# A helical minibinder on a bacterial DUF4351 domain

The starting design is a 94-residue, three-helix minibinder that lays its first and third helices against a helical face of a bacterial DUF4351 domain-containing protein.

Target: MELEEMLGRKRQEEGRVQGRQEGRVELLTKLLRLKFGALDAETERRVQGADEVELDRWAERVLTAERLADVFA

Starting binder: SEEELEEENEEIYNKIKELAREFFEELRELEDEYEDDPEEFYKKFVELVKKYFEKGKKLIENKKLSPKVKKAVYNYKLILNAYYDYEKEEFLNQ

The binder's first helix runs from target L63 and T64, past A59 and D56, to target R24, R20 and R16, which meet acidic side chains on that helix and the following loop. The third helix covers target L27, L31 and L34 and reaches K35 and L63.

All structures and binding effects here are computed, and none has been measured. Each mutant is built on, and compared with, the best design so far, the incumbent. Residues belong to the binder unless assigned to the target.

## The middle of the interface

The first mutant, F24E, replaces a phenylalanine resting against target A59 and E60. The modelled interface deteriorates sharply. No reliable binding pose emerges, probably because a carboxylate is a poor substitute for a ring beside the target's acidic D56 and E60.

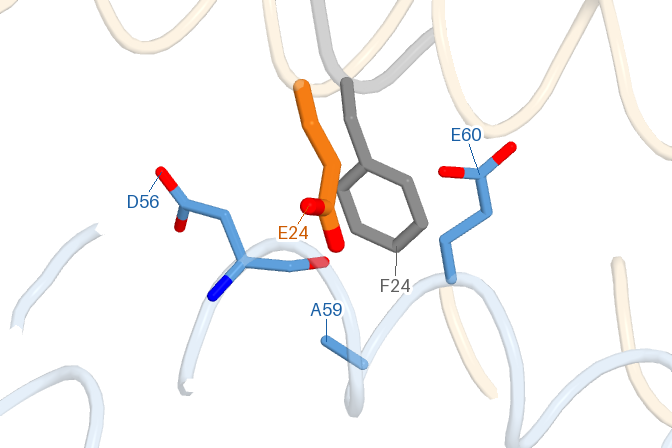
F24E near target D56, A59 and E60, with the old side chain gray, the new one orange and target residues blue. Here and below, any dashes link polar atoms that lie close in one sampled model; some don't hold up in repeat predictions, and the text doesn't count them.

Next come A82E and F91E together. A82 touches target K30 and L31, while F91 has no consistent partner. The predicted effect is neutral, although the binder shifts position. E82 forms a salt bridge with target K30 but also approaches target E26, so attraction and repulsion may cancel. E91 stays out of contact.

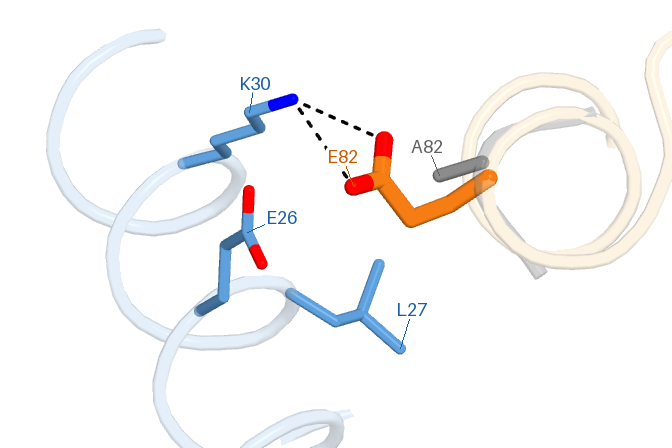
A82E near target E26, L27 and K30, with the old binder superposed on the new pose.

F24M and L78F alter the ring against target A59 and E60 and a leucine against target L34. This mutant underperforms in silico. M24 reaches target D56, A59 and E60, and F78 adds target L31. Touching more residues need not mean fitting better, though either change could be responsible.

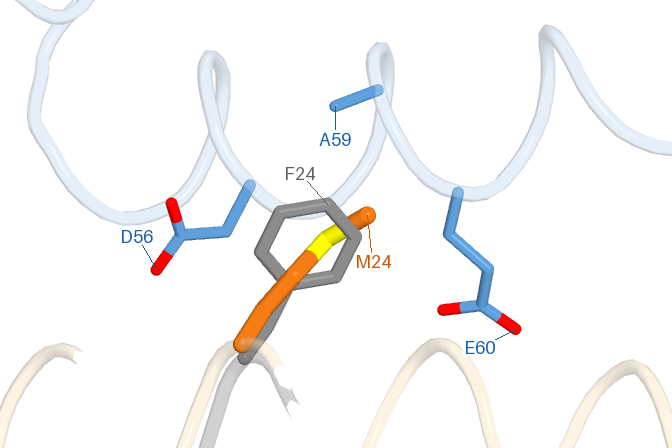
F24M beside target D56, A59 and E60.

## The third helix

N75D is paired with I79L. N75 lies against target K35 and L63 and hydrogen-bonds to the L63 backbone, while I79 touches target L31 and L63. The modelled interface improves, and this mutant becomes the incumbent. D75 trades the hydrogen bond for a salt bridge with target K35, and L79 contacts target L31 and A59. On the first helix, Y13 gains a hydrogen bond to the target T64 backbone. Charge pairing, a better-shaped hydrophobe or both could account for the gain.

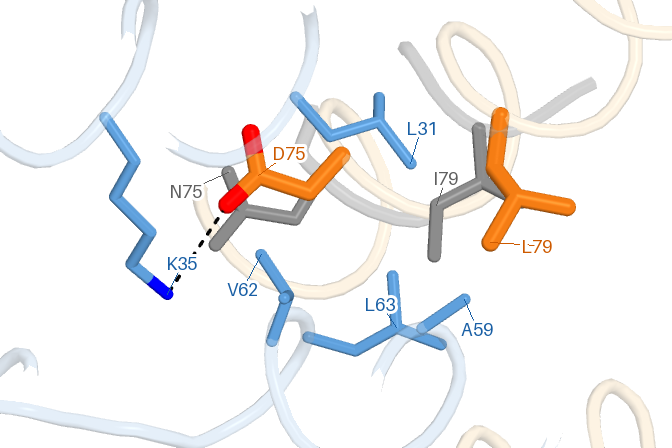
N75D and I79L with target L31, K35, A59, V62 and L63.

With D75 and L79 carried forward, Y76F and L79F change a tyrosine against target L63 and the leucine against target L31 and A59. The predicted effect is strongly negative. F76 only grazes target L63, and F79 contacts target A59 and L63 but loses L31. A rigid ring may fit poorly at 79, but the lost hydroxyl at 76 could also matter.

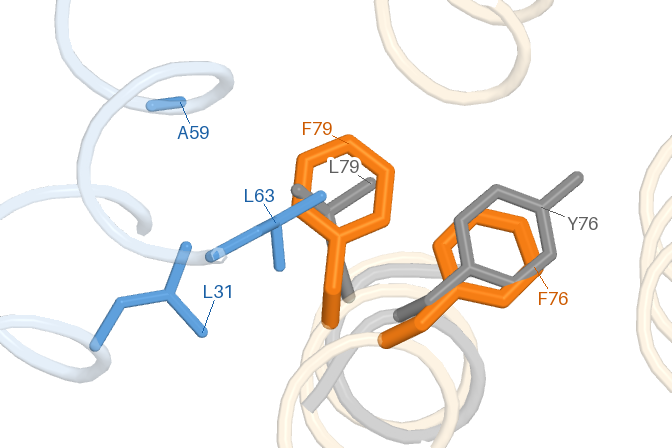
L79F and Y76F near target L31, A59 and L63.

L79V alone shortens the side chain touching target L31 and A59. It underperforms badly in silico. Valine contacts target L31 and L63, as the original isoleucine does, but misses A59, and Y13 loses its hold on target T64. A short side chain branched close to the backbone seems to seat the binder less well.

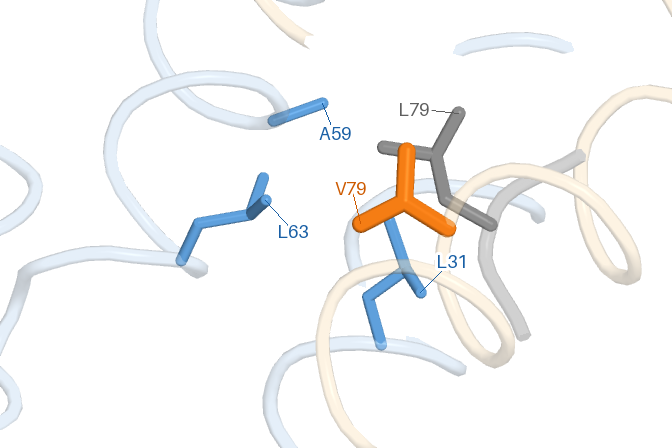
L79V among target L31, A59 and L63.

Farther along the helix, Y86W enlarges the ring lying over target G23 and L27. The modelled interface is essentially unchanged. Tryptophan keeps both contacts, suggesting that the space over the glycine accepts a bigger ring without rewarding it.

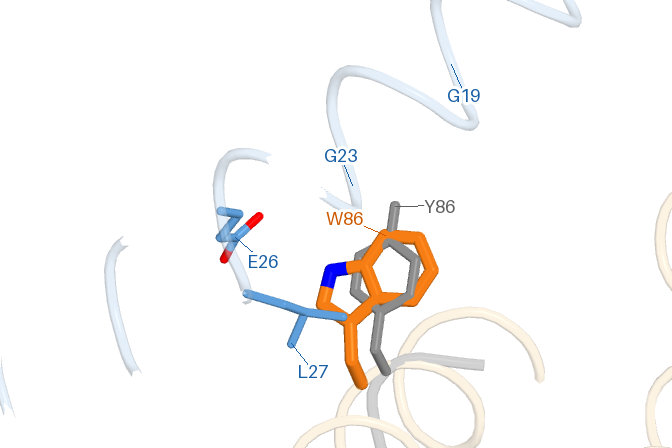
Y86W beside target G19, G23, E26 and L27.

## The first helix and the charged patch

E31F replaces a glutamate that forms a salt bridge with target R24, touches and hydrogen-bonds to target R20, and sits near target E52, another acid. The predicted effect is large and negative. F31 lies against both arginines but cannot pair with their charge, and R28 loses its salt bridge to target D56. The polar contacts apparently outweigh any repulsion from target E52.

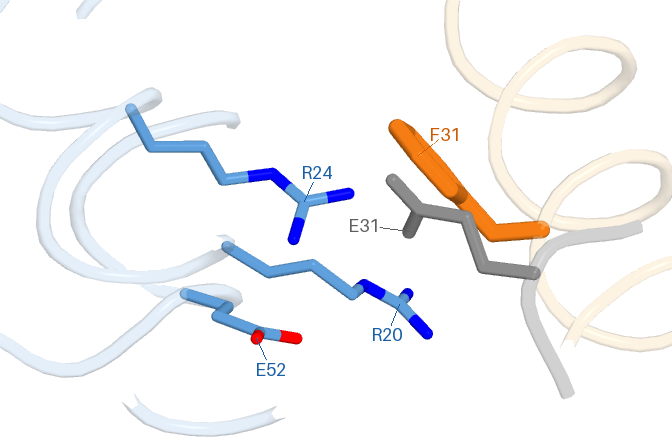
E31F with target R20, R24 and E52.

F24N puts a small amide in place of the ring, which in the incumbent contacts target D56 and A59. The modelled interface deteriorates severely. N24 just brushes target D56 and loses A59. Since this change adds no charge, the likely problem is the loss of a broad nonpolar surface.

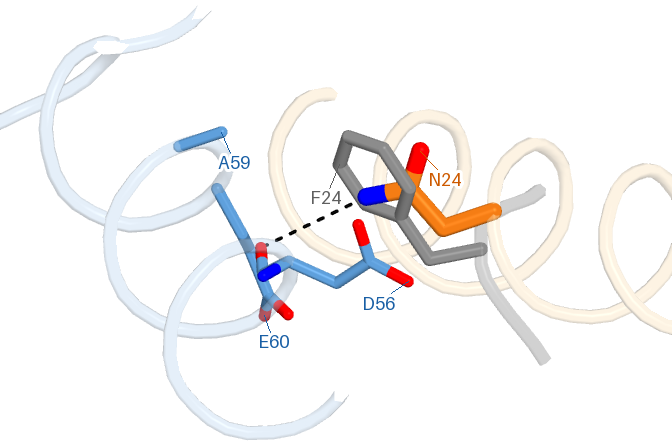
F24N near target D56, A59 and E60.

L27E changes a binder leucine that makes only glancing contact with target R24. The mutant underperforms by a wide margin in silico. E27 does form a salt bridge with that arginine, while Y76 loses target L63. The contacts leave the size of the drop unexplained; partly burying an acid next to E31 may cost more than the bridge returns.

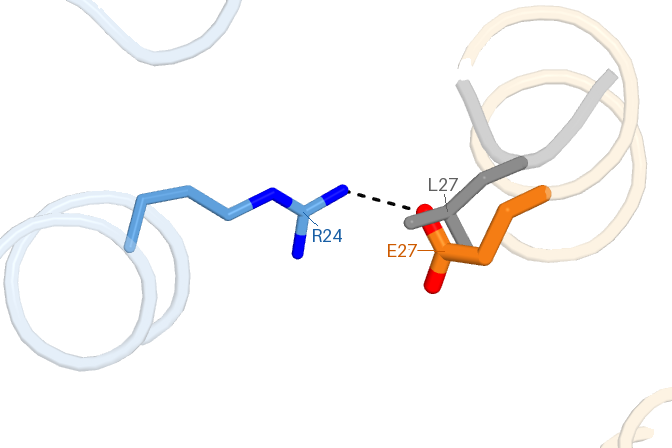
Binder L27E beside target R24.

R28A and E31I remove two charges at once. R28 touches target V53 and pairs with target D56, and E31 engages target R20 and R24. The predicted effect is heavily negative. A28 has no lasting contact and I31 scarcely reaches target R24. E87 picks up a salt bridge to that arginine, apparently too little to replace the lost network.

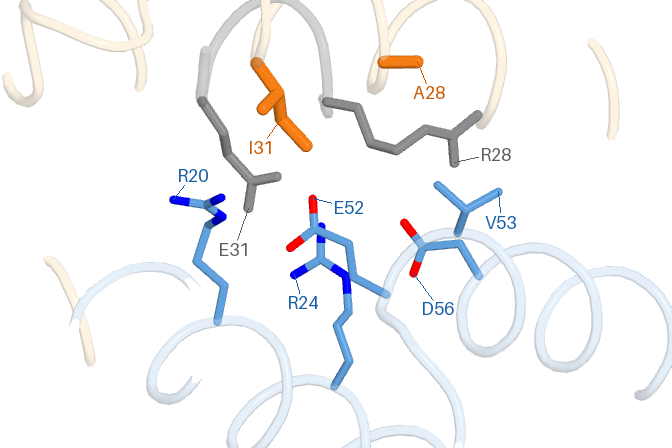
E31I and R28A with target R20, R24, E52, V53 and D56.

A20P and E31D change an alanine against target E60 and the glutamate at target R20 and R24. The modelled interface deteriorates drastically, leaving no dependable pose. Proline probably disrupts the first helix, and aspartate may be too short to reach its partners, but this mutant cannot separate the two.

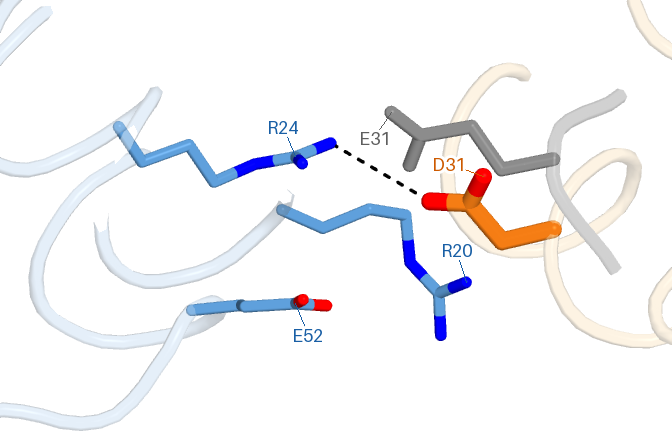
E31D near target R20, R24 and E52.

## Contacts across both helices and the loop

R28Y accompanies Y86L, replacing the arginine at target V53 and D56 and the ring over target G23 and L27. The pair underperforms in silico. Y28 touches target D56 without a salt bridge, whereas L86 keeps both old contacts and adds target R24. The missing charge is a plausible cause, though it is not isolated.

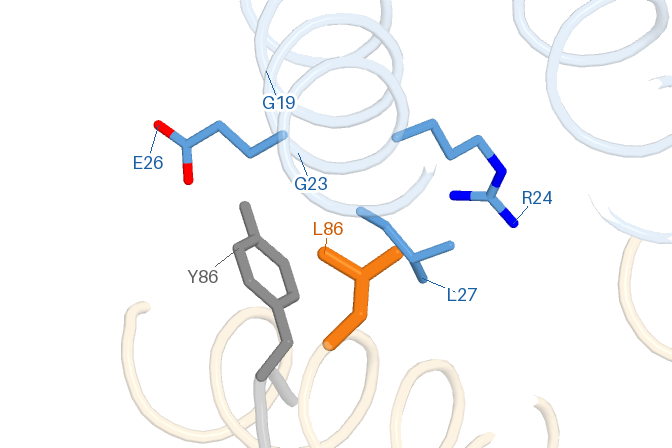
Y86L with target G19, G23, R24, E26 and L27.

V46S changes a second-helix residue with no regular target contact, while D75N reverts the aspartate at target K35 and L63. The predicted effect is negligible. S46 makes no steady contact either, and N75 keeps target L63 without the salt bridge. That bridge therefore looks dispensable, hinting that I79L supplies much of the earlier gain.

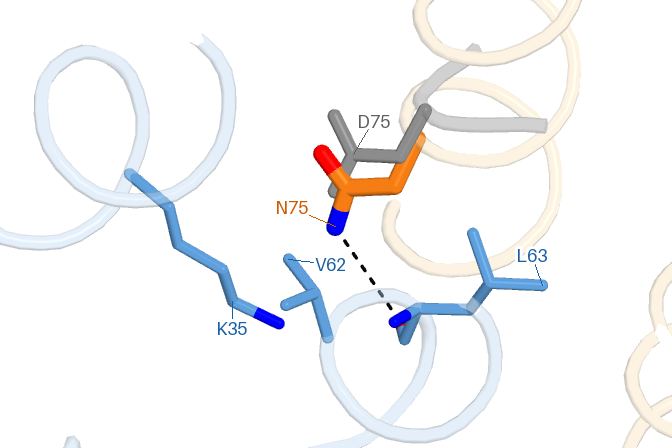
D75N beside target K35, V62 and L63.

R28E reverses the charge facing target V53 and D56, and A72V enlarges an alanine that skims target L63. The modelled interface deteriorates greatly. V72 now rests against target L63, but E28 disengages. Repulsion from target D56 is a likely contributor, although the valine may share responsibility.

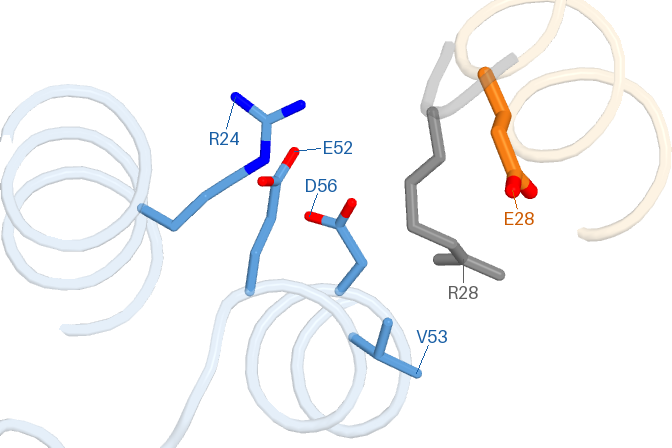
R28E near target R24, E52, V53 and D56.

D36E and D75K alter two salt bridges, from the loop to target R16 and from the third helix to target K35; D75 also touches target L63. This mutant falls far short of the incumbent in silico. E36 loses its partner, K75 sets a positive charge beside target K35, and L79 loses target L31. Since a neutral residue is tolerated at 75, repulsion seems likelier there than mere loss of the bridge, with the loop change possibly adding to it.

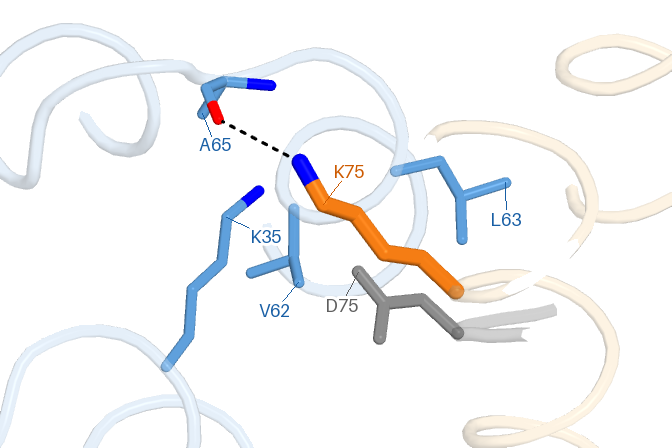
D75K with target K35, V62, L63 and A65.

## Nonpolar contacts along the site

L79M replaces the leucine against target L31 and A59. The modelled interface holds level. M79 contacts target L31 and L63, like the much poorer valine, so the identity of the partners cannot be the explanation. Length, and the absence of a branch next to the backbone, may be what methionine and leucine usefully share.

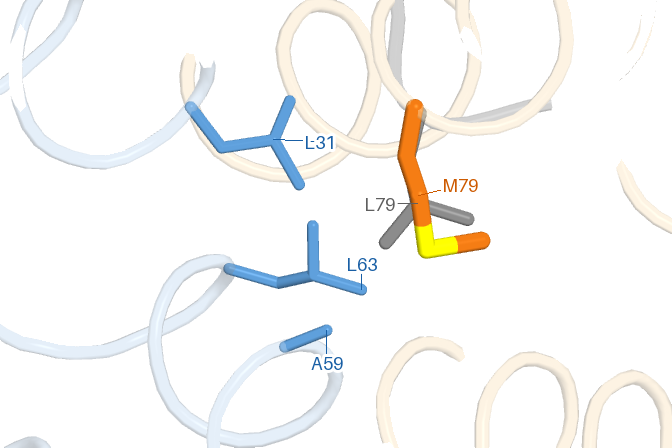
L79M among target L31, A59 and L63.

Y86H puts a smaller, more polar ring over target G23 and L27. It performs about as well as the incumbent in silico. H86 keeps target L27 and gives up G23, which suggests that the exact ring matters little here.

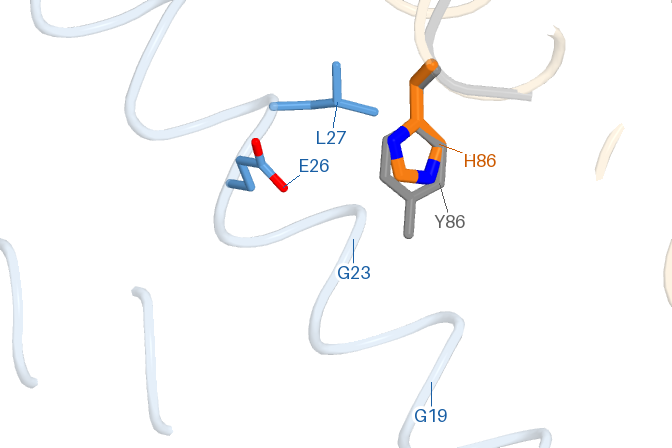
Y86H near target G19, G23, E26 and L27.

Y13F removes the hydroxyl from a tyrosine that lies against target T64 and hydrogen-bonds to its backbone. The predicted effect is positive, making this mutant the incumbent. F13 retains the T64 contact without the hydrogen bond, and L79 adds target L63, though it does that in some unimproved mutants too. The contacts offer no clear explanation; perhaps the hydroxyl costs more to strip of water than its bond repays.

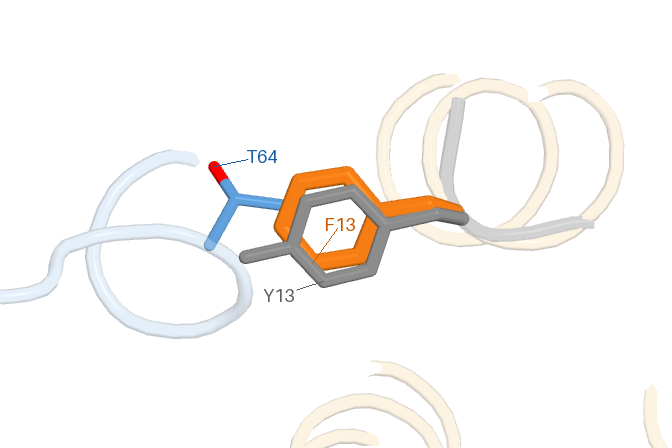
Y13F against target T64.

## What the target wants

The best design carries Y13F, N75D and I79L. It far outperforms the starting design in silico, and its interface is predicted with confidence.

Final binder: SEEELEEENEEIFNKIKELAREFFEELRELEDEYEDDPEEFYKKFVELVKKYFEKGKKLIENKKLSPKVKKAVYDYKLLLNAYYDYEKEEFLNQ

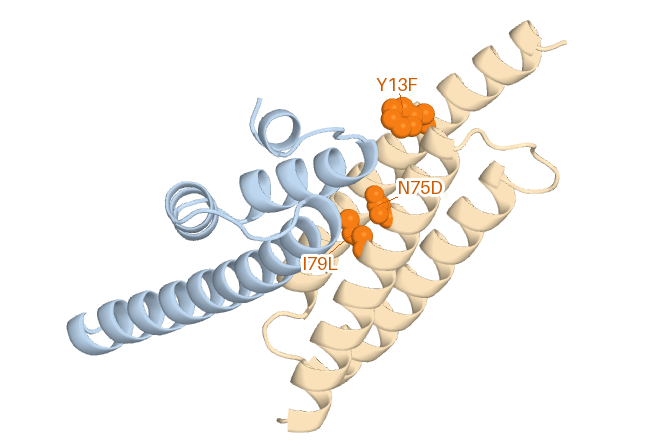
The final complex, with the target pale blue, the binder pale orange and side chains that differ from the start as orange spheres.

The predictions favor a nonpolar center: phenylalanine at 24 against target D56 and A59, and leucine or methionine at 79 among target L31, A59 and L63. At target T64, they prefer phenylalanine to tyrosine at 13. Around these, they favor keeping complementary charges, with R28 facing target D56 and E31 facing target R20 and R24, although the evidence for R28 comes only from paired changes. D32 and E35 also pair with target R20 and R16 but are not varied.

There is latitude at 86, where tyrosine, tryptophan and histidine all serve over target L27, and at 75, where aspartate or asparagine suits target K35. The predictions argue against polar residues at 24, valine at 79, an acid at binder position 27 and loss of the acid at 31. Less directly, they disfavor a ring at 79, proline within the first helix, and like charges facing target D56 or K35.